Substituting a nanobody against the threonine efflux protein, step by step

The target is the threonine efflux protein, or possibly one domain of it. The binder is a nanobody, a single antibody domain that meets its target mainly through three loops, CDR1, CDR2 and CDR3. Residues are numbered sequentially along each chain as shown, not by an antibody scheme.

Target sequence: MSQGRKSITFNSPLEAGIRAVAILGAAYPQSYDLQRLVAFDYLLVHTADVGGPDNLHPPTPMHSAELLVRRKLVEQALLLMMTRDLVKREVTSDGIKYAAGENATTFLSSVSSLYLLALKDRASWLIEVLGNHSDEEFKCVMRRLFDKWVEEFQQVEQGLGGEA

Starting binder sequence: QVQLQESGGGLVQAGGSLRLSCAASGSISRIPGMGWYRQAPGKQRELVAHSNRYGFELYADSVKGRFTISRDNAKNTVYLQMNSLKPEDTAVYYCNAISGRGGSGRENYWGQGTQVTVSS

Predicted structure:
């Protein structure tokens, strides 16, 4: 059993890459560091967690460890998308950030599946409401997400076990 | 253009409560986020609370558990219920609204500010 090494790795970097391109395309010309992109990758498909449209993926009753596992996946996905000029890396005074690459617009205009169109719509929504938060506000977003995940885990335990 | 009108500030004793409100008017098709910042003399403006139009709320650590932000989207109005006030909450409180996205980015709008003074 190696949760970080399942078949998710073979398909997940491509899927996370597509999500990253959708996010960065919606935010262009804004750039984000890896930590923000990891949080945005989760939120893109769980927009209801931040008051948005219905989730595209099932709820994940995950501890903060899910964010750490997702970090490695998103990092691999960004590297993959950089090889296709869909993502570019920028060195800034605040560290390494990522933005949509030169091929991102063409790639995103070519998608036609209902799921990928929904991802683009969710990305536009996500960036509208969370895309321009300051560092201070982003820290609050991360803390809010962690508290919510802990609360959901406790509610599931109470519903199943009857322990209060 | 968006205009913001704050109200509800004033002088209150420590442990007391105040409720601030801020109404947005003008060319308002959609306001993704509204919130409150504060600035004490000699300090930088800092976040107090923020709400998106769908109810996702953020709070500064210094006010979490004491302040509650709420929002009436039909009136484009945001409220800040401030309980258990402390002298260190003394500041000018500014309403903030974020509107529009596009090639030029998000536009920030600020109110005139309302003074909150908490006496010991």
């Amino acid at each position: 059993m190696s949760q970080g090494r399942k078949s998710i790795t073979f398909n997940s970097p491509l899927e996370a890459g597509i999500r990253a391109v959708a996010i960065l395309g919606a935010a262009y010309p804004q750039s984000y560091d890896l930590q923000r992109l990891v949080a945005f990758d989760y939120l893109l498909v769980h927009t209801a967690d931040v008051g948005g449209p219905d989730n595209l993926h099932p709820p994940t009753p995950m501890h903060s460890a899910e964010l750490l596992v997702r970090r490695k996946l998103v990092e691999q996905a960004l590297l993959l998308m950089m090889t296709r000029d869909l993502v570019k890396r920028e060195v800034t005074s605040d560290g390494i950030k990522y933005a949509a690459g030169e091929n991102a617009t063409t790639f995103l205009s070519s998608v036609s599946s209902l799921y990928l169109l929904a991802l683009k719509d969710r990305a536009s929504w996500l960036i509208e409401v969370l895309g321009n938060h300051s560092d201070e506000e982003f820290k609050c977003v991360m803390r809010r997400l962690f508290d919510k995940w802990v609360e959901e885990f406790q509610q599931v335990e109470q519903g199943l076990g009857g322990e209060a | 253009q968006v205009q913001l009108q704050e109200s509800g500030g004033g002088l209150v004793q420590a442990g007391g409560s105040l409720r601030l409100s801020c109404a947005a008017s003008g060319s308002i098709s959609r306001i993704p986020g509204m919130g409150w910042y504060r600035q004490a003399p000699g300090k930088q403006r800092e976040l107090v609370a923020h709400s998106n139009r769908y109810g996702f709320e953020l709070y500064a650590d210094s006010v979490k558990g004491r302040f509650t932000i709420s929002r009436d989207n039909a009136k484009n109005t945001v409220y800040l219920q401030m309980n258990s006030l402390k002298p260190e909450d003394t500041a000018v409180y500014y309403c903030n609204a974020i509107s529009g996205r596009g090639g030029s980015g998000r536009e920030n709008y600020w109110g005139q500010g309302t003074q909150v003074t908490v006496s010991s």

Structures and outcomes here are all computed, not measured, so real binding could turn out differently.

In the starting model, the nanobody sits against target helices and the loop around N132 and H133. From CDR1, binder R30 forms a salt bridge with target E128, and P32 rests against the same residue. In CDR2, Y54 lies on W125 and V129, F56 on V50 and R144, and L58 on C140 and V141, while the backbone of E57 hydrogen-bonds to R144. The framework adds Y37, bonded to E137, L47, which meets E136, E137 and C140, and D61, paired with R143. From CDR3, R106 leans on N132.

Each step below tests one or two substitutions on the running best, which at first is the starting design. Try to guess each answer before reading it.

1. Position 57 is in CDR2. What happens when its acidic side chain is replaced by a compact ring, E57P?
Result: The substitution is predicted to be advantageous, and P57 enters the running best. The backbone hydrogen bond from position 57 to target R144 survives, and the proline ring now also touches R144. Nearby, L58 gains contact with E137, while H50 loses its contact with H133. The bond never depended on the glutamate side chain, which probably explains why it can be given up, though the contacts don't fully account for the gain.

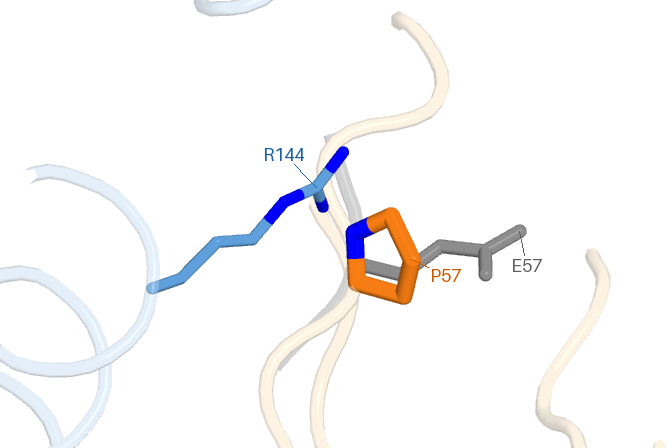
Close-up of E57P beside target R144, with the old side chain in gray, the new one in orange and the target in blue. Throughout, dashed lines are the polar contacts of just the one model drawn; the text counts only contacts that most of the models share.

2. Does position 57 need the proline ring, or will a single methyl group do, as in P57A?
Result: Predicted binding is essentially unchanged, so the running best keeps P57. Alanine loses the ring's contact with target R144 but keeps the backbone hydrogen bond to it. The likely reading is that the backbone bond matters more here than the ring.

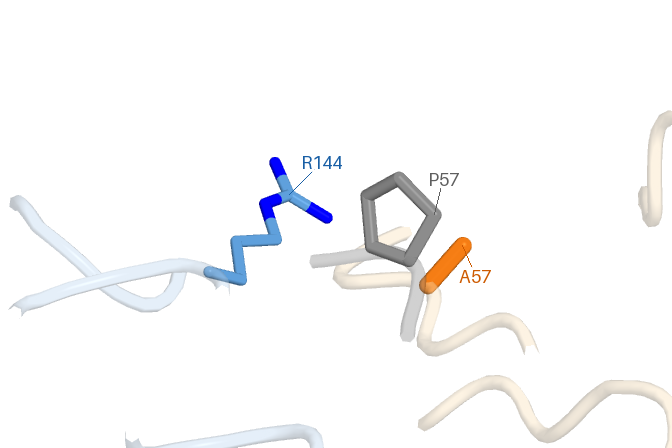
Close-up of P57A beside target R144.

3. What if position 57 takes a larger, branched side chain while a CDR3 glycine gains a methyl group, in P57I with G102A?
Result: The pair ranks far lower, and neither substitution is kept. Before it, P57 held R144 through its backbone and G102 lay close to target Q30 and N132. Afterwards the model settles on no reliable placement of the binder, so there are no new contacts to interpret. Added bulk at either position could be to blame, and this step can't say which.

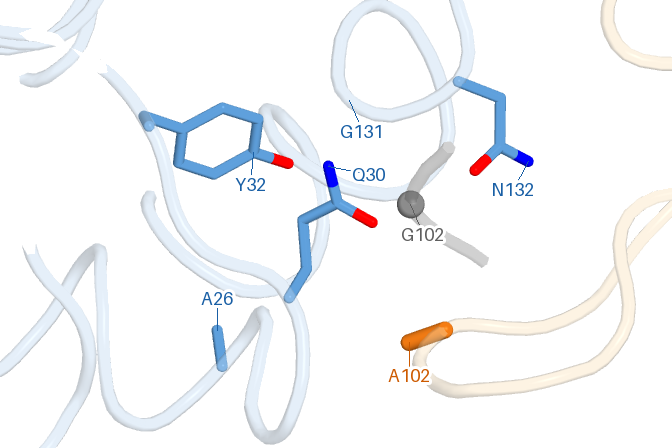
Close-up of G102A, with the variant laid onto the earlier design's pose, near target A26, Q30 and N132.

4. How does the running best respond to P32N in CDR1 together with L58I in CDR2?
Result: The pair ranks higher, and both N32 and I58 are carried forward. P32 had only brushed target E128, whereas the N32 side chain hydrogen-bonds to the backbone of E128. I58 keeps the contacts L58 had with E137, C140 and V141. Y54 gains a hydrogen bond to W125, but R30 loses its salt bridge with E128. Asparagine's polar side chain can form a bond that proline's cannot, which may help, although the two substitutions were not separated.

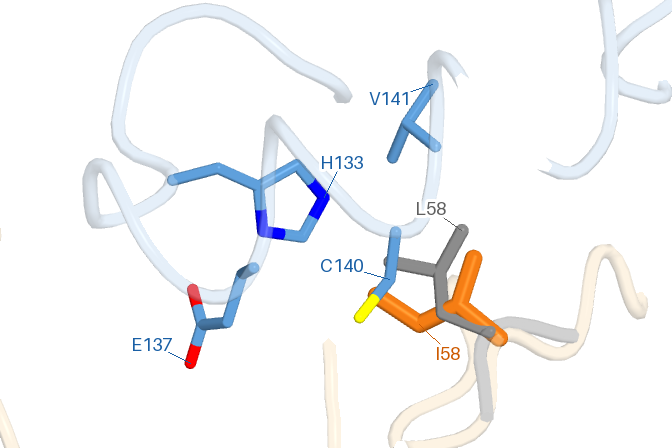
Close-up of L58I near target H133, E137, C140 and V141.

5. In CDR3, can a glycine become a longer polar residue while an arginine becomes a short uncharged one, as in G100Q with R106T?
Result: The pair is predicted to be severely damaging, and the running best stands. R106 had been busy: its side chain bonded to the backbone of target N132, lay against that residue and formed a salt bridge with E137. G100 was merely near E128 and N132. The new model has no dependable pose. Threonine has no charge to pair with E137, a plausible part of the problem, but G100Q may contribute too.

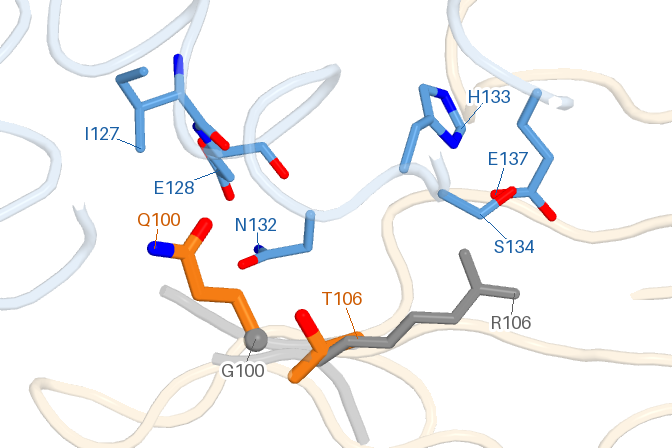
Close-up of R106T and G100Q near target E128, N132 and E137.

6. What follows from placing an aromatic ring in CDR2 and a positive charge in CDR3, with N52F and N96K?
Result: Together they rank far lower, and neither is adopted. The N52 side chain had hydrogen-bonded to the backbone of target V50 and touched V129, while N96 sat near E137. With both replaced, the binder's placement becomes unreliable. Phenylalanine's side chain cannot replace the hydrogen bond asparagine made, which may matter, but the effect of N96K is not isolated.

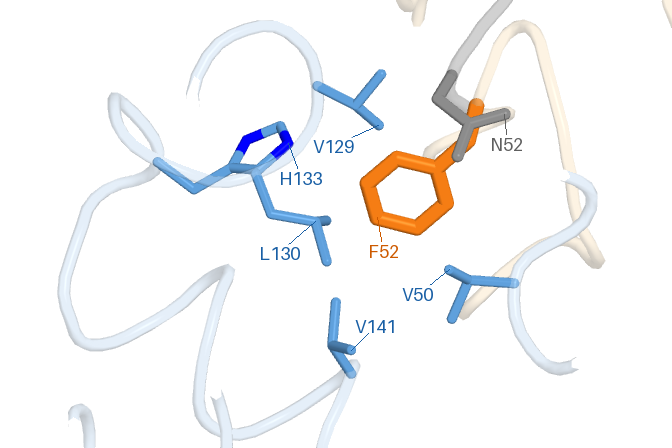
Close-up of N52F near target V50 and V129.

7. Can CDR2 trade an aromatic residue for an aliphatic one while CDR3 loses a small side chain, in Y54I with S99G?
Result: The pair is predicted to be tolerated, ranking level with the running best, which stays as it was. Y54 had covered target G51, W125 and V129 and bonded to W125; I54 reaches only G51 and W125. G99, in turn, forms a backbone hydrogen bond to N132 that S99 lacked. N52 loses its bond to V50. Gains and losses may roughly cancel, but the pair hides their separate sizes.

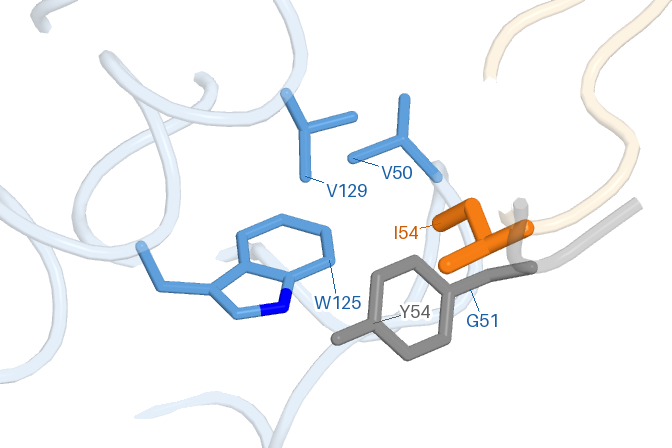
Close-up of Y54I near target G51, W125 and V129.

8. What do two longer polar side chains do in CDR3, with S99N and G102R?
Result: The pair is predicted to stabilize the complex, and N99 and R102 join the running best. S99 and G102 had made only marginal contact. N99 now bonds to target N132 through both its backbone and its side chain. The R102 side chain bonds to the backbone of A26 and lies against A26, S124, I127 and E128. N32 also gains a bond to the backbone of V129, while Y54 loses its bond to W125. Longer polar side chains probably reach partners that serine and glycine could not, though credit can't be divided between them.

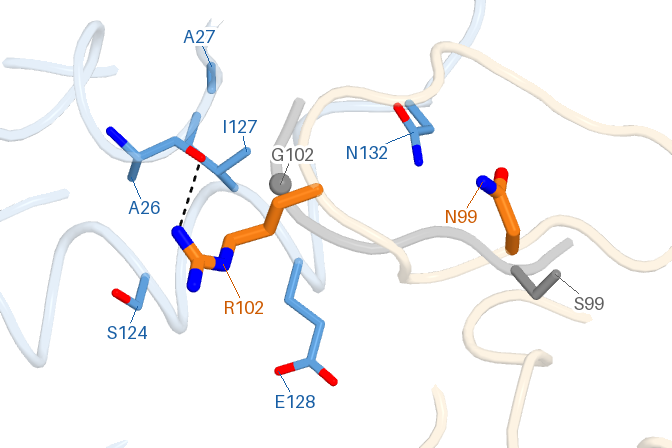
Close-up of G102R and S99N near target A26, S124, I127, E128 and N132.

9. Would a larger aromatic residue help at CDR3 position 96, in N96Y?
Result: Predicted binding is reduced, and N96 stays. That is a surprise from the contacts alone, since N96 only skirted target E137 while Y96 both hydrogen-bonds to it and rests against it. H50 and R106 also gain contacts, with H133 and N132. Nothing listed explains the drop; a cost within the binder itself is possible, but not shown.

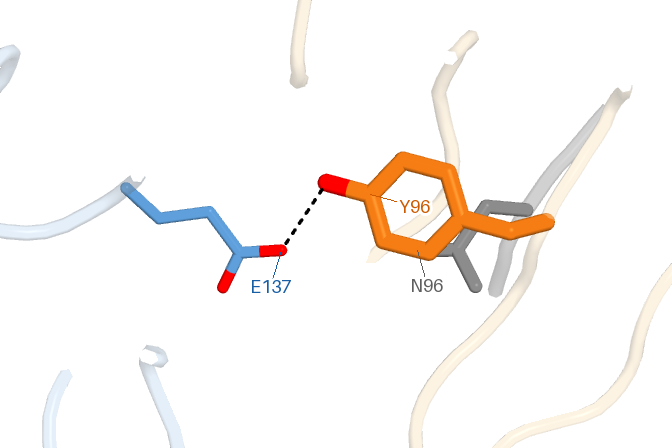
Close-up of N96Y beside target E137.

10. What happens when CDR2 gives up an aromatic ring and CDR3 swaps a glycine for alanine, in F56N with G105A?
Result: The pair ranks far lower and is not kept. F56 had covered target D49, V50, V141, R144 and L145, whereas N56 touches only V50, with a side-chain bond to its backbone. G105 had been near Q30 and N132, and A105 holds no lasting contact. Bonds from N32 to E128, L47 to E136 and P57 to R144 also disappear. A small polar side chain probably can't replace the area covered by the ring, though G105A may share the blame.

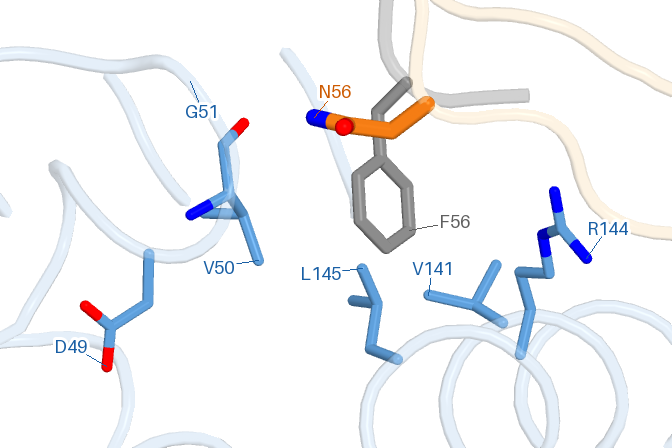
Close-up of F56N near target D49, V50, V141, R144 and L145.

11. Can CDR3 take a bulky ring at position 99 if position 106 keeps its positive charge, in N99Y with R106K?
Result: The pair is predicted to destabilize the complex strongly, and the running best is unchanged. N99 had made its two bonds to target N132, while R106 bonded to the backbone of N132 and paired with E137. Y99 and K106 hold no stable contact, the binder shifts, and bonds from N32, P57 and R101 are lost as well. Positive charge at 106 was evidently not enough here, perhaps because tyrosine is too large for position 99.

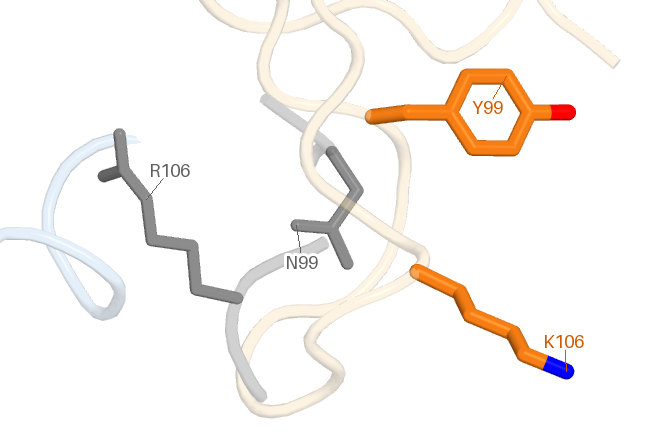
Close-up of R106K and N99Y, with the old binder laid onto the new pose and no target residue close enough to be drawn.

12. How do two aliphatic side chains fare, one in CDR1 and one in CDR3, with N32L and G103I?
Result: Predicted binding is greatly reduced, and N32 and G103 remain. N32 had bonded to the backbones of target E128 and V129; L32 only rests against E128. G103's backbone bond to Q30 is gone, with I103 just grazing Y28 and P29. The bonds from N99 and R101 to N132 vanish too, although R106 gains contact there. Leucine's side chain cannot form hydrogen bonds, a likely part of the loss, but G103I is not ruled out.

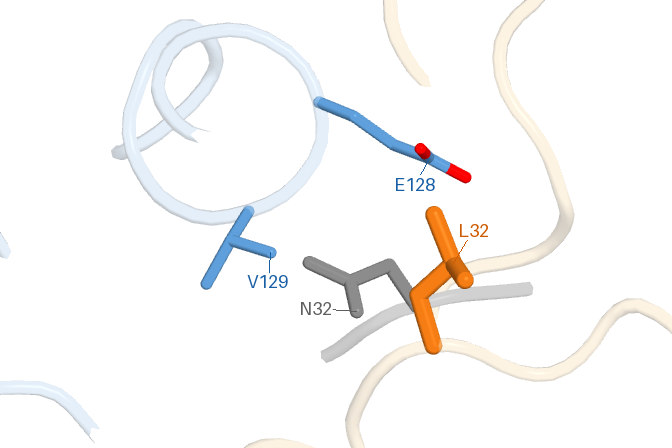
Close-up of N32L near target E128 and V129.

13. Will asparagine serve at both a greasy CDR2 position and a charged CDR3 one, in I58N with R102N?
Result: The pair ranks far lower, and both are dropped. I58 had rested on target E137, C140 and V141, and R102 had held A26 while covering S124, I127 and E128. In the new model the binder adopts a different pose: N58 meets V129, L130 and H133, and N102 is left near D54. Asparagine is less greasy than isoleucine and shorter than arginine, so either change could have weakened the original placement.

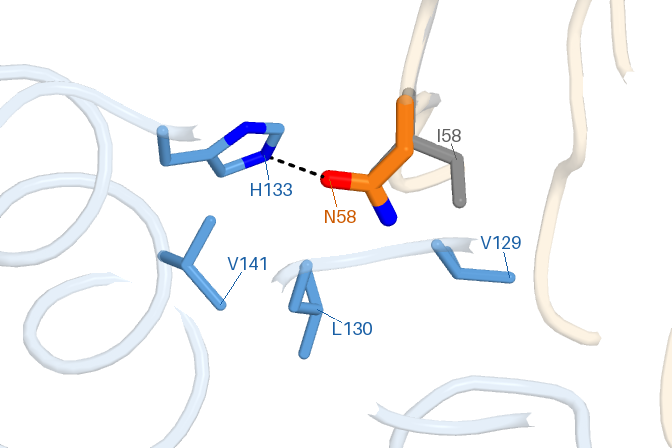
Close-up of I58N, with the old binder laid onto the new pose, near target V129, L130 and H133.

14. What do I98L and N99A do side by side in CDR3?
Result: The pair ranks lower and is not adopted. L98 makes fuller contact with target N132 and H133 than I98 did, but A99 loses both of N99's bonds to N132. N32 loses its bond to V129, while G105 gains a backbone bond to N132. Alanine has no polar side chain to bond with N132, which probably costs more than L98 returns.

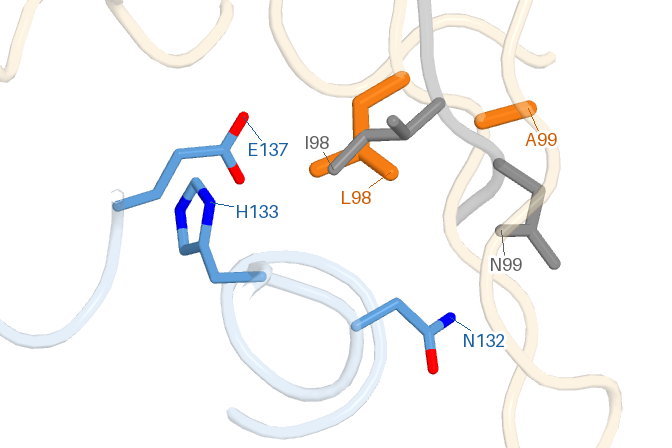
Close-up of I98L and N99A near target N132, H133 and E137.

15. Is another polar residue acceptable at position 99, in N99H with the CDR2 substitution Y59I?
Result: The pair is predicted to be damaging, so N99 and Y59 stay. Position 59 hardly matters to the contacts, lying at the edge of target C140 before and after. H99, however, keeps no lasting contact with N132, R101 loses its backbone bond there, and R102 lets go of A26. Polarity alone seems insufficient at 99; histidine's larger ring may fit less well.

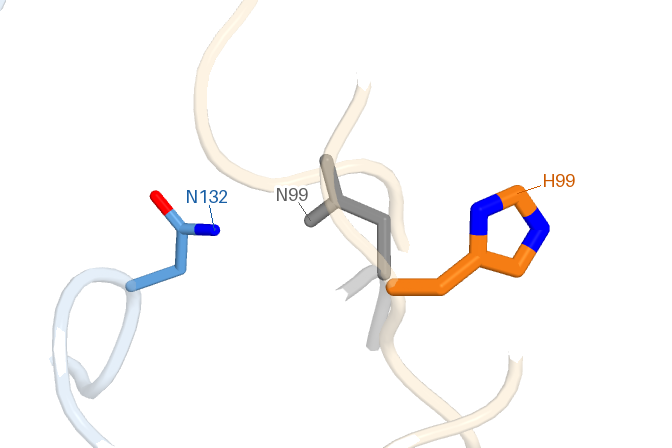
Close-up of N99H beside target N132.

16. How particular is position 58 about its aliphatic side chain, tested by I58V alone?
Result: Predicted binding is about the same, and I58 stays in the running best. V58 still covers target C140 and V141, exchanging contact with E137 for contact with R144. N32 and H50 pick up contacts with V129 and E137. The two residues are similarly greasy and branched, which likely explains the tie.

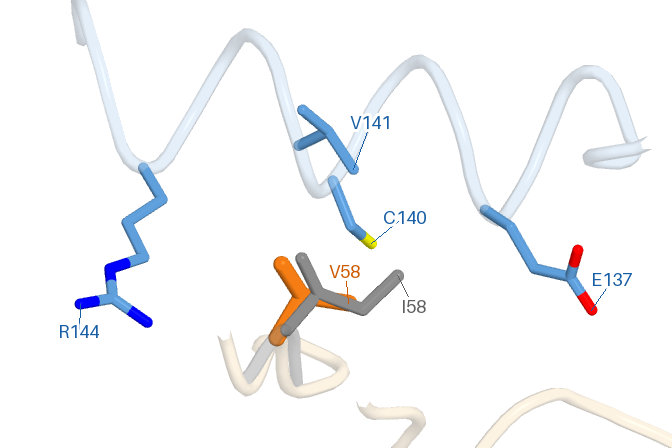
Close-up of I58V near target E137, C140, V141 and R144.

17. Can CDR2 exchange an aromatic residue for a charged one, in Y54R with Y59N?
Result: The pair ranks lower, leaving the running best as it was. Y54 had lain on target W125 and V129, but R54 keeps only W125. N59, like Y59, stays at the edge of C140. R102 also loses contact with E128, while H50 gains contact with E137. A charged side chain is probably a poorer match for greasy V129 than tyrosine is.

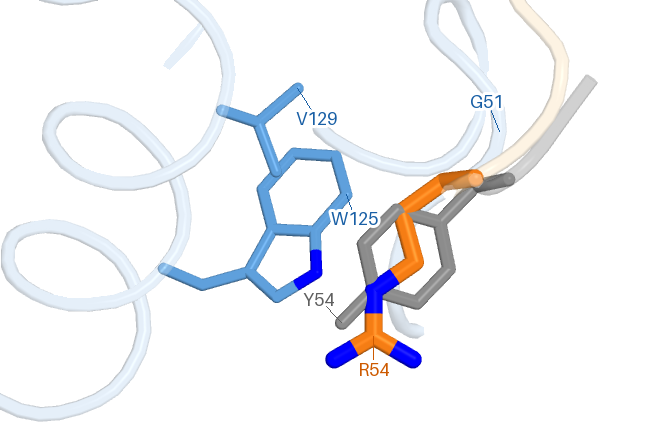
Close-up of Y54R near target G51, W125 and V129.

The overall best is the design reached at step 8, carrying P32N, E57P, L58I, S99N and G102R. It ranks far higher than the starting design, and its modelled interface is confident.

Best design sequence: QVQLQESGGGLVQAGGSLRLSCAASGSISRINGMGWYRQAPGKQRELVAHSNRYGFPIYADSVKGRFTISRDNAKNTVYLQMNSLKPEDTAVYYCNAINGRRGSGRENYWGQGTQVTVSS

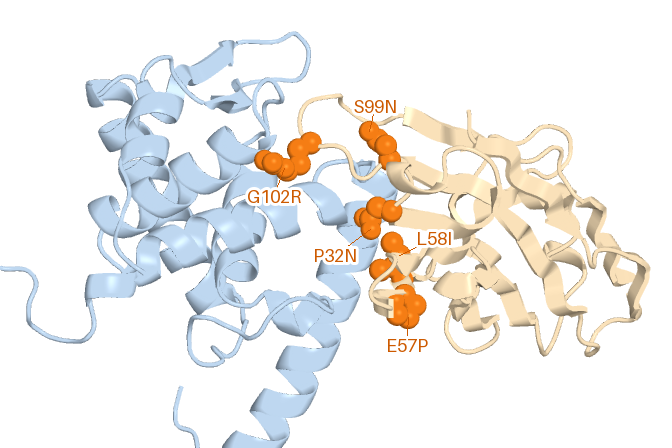
The whole final complex, with the target in pale blue, the binder in pale orange and the side chains that differ from the start as orange spheres.

What this target wants from a binder

The predictions favor a greasy CDR2 flanked by specific polar contacts. Position 58 needs an aliphatic side chain against target C140 and V141: isoleucine and valine rank alike, while asparagine failed in a pair. An aromatic F56 suits the patch around V50, V141 and L145, though its loss was tested only alongside G105A. At 54, tyrosine is a sound choice over W125 and V129; isoleucine was tolerated in a pair on an earlier design, and arginine ranked lower in one. Position 57 should keep its backbone bond to R144, for which proline and alanine serve equally well.

Around that core, the favored side chains are polar and well matched. N32 reaches the backbone of E128 and V129, N52 that of V50, and R102 that of A26. N99 bonds to N132, and alanine, histidine and tyrosine there all came in pairs that ranked lower. R106 joins N132 to E137, and neither threonine nor lysine replaced it successfully, again in pairs. Y37, L47, D61 and K64 add framework contacts that were never varied.

The predictions advise against bulk at G103, which gives a backbone bond to Q30, and caution at G100 and G105, though none of these was tested alone. They also warn against counting contacts: N96Y, tested alone, gained them and still ranked lower. Since many substitutions came in pairs, testing them singly would be the surest way to sharpen these lessons.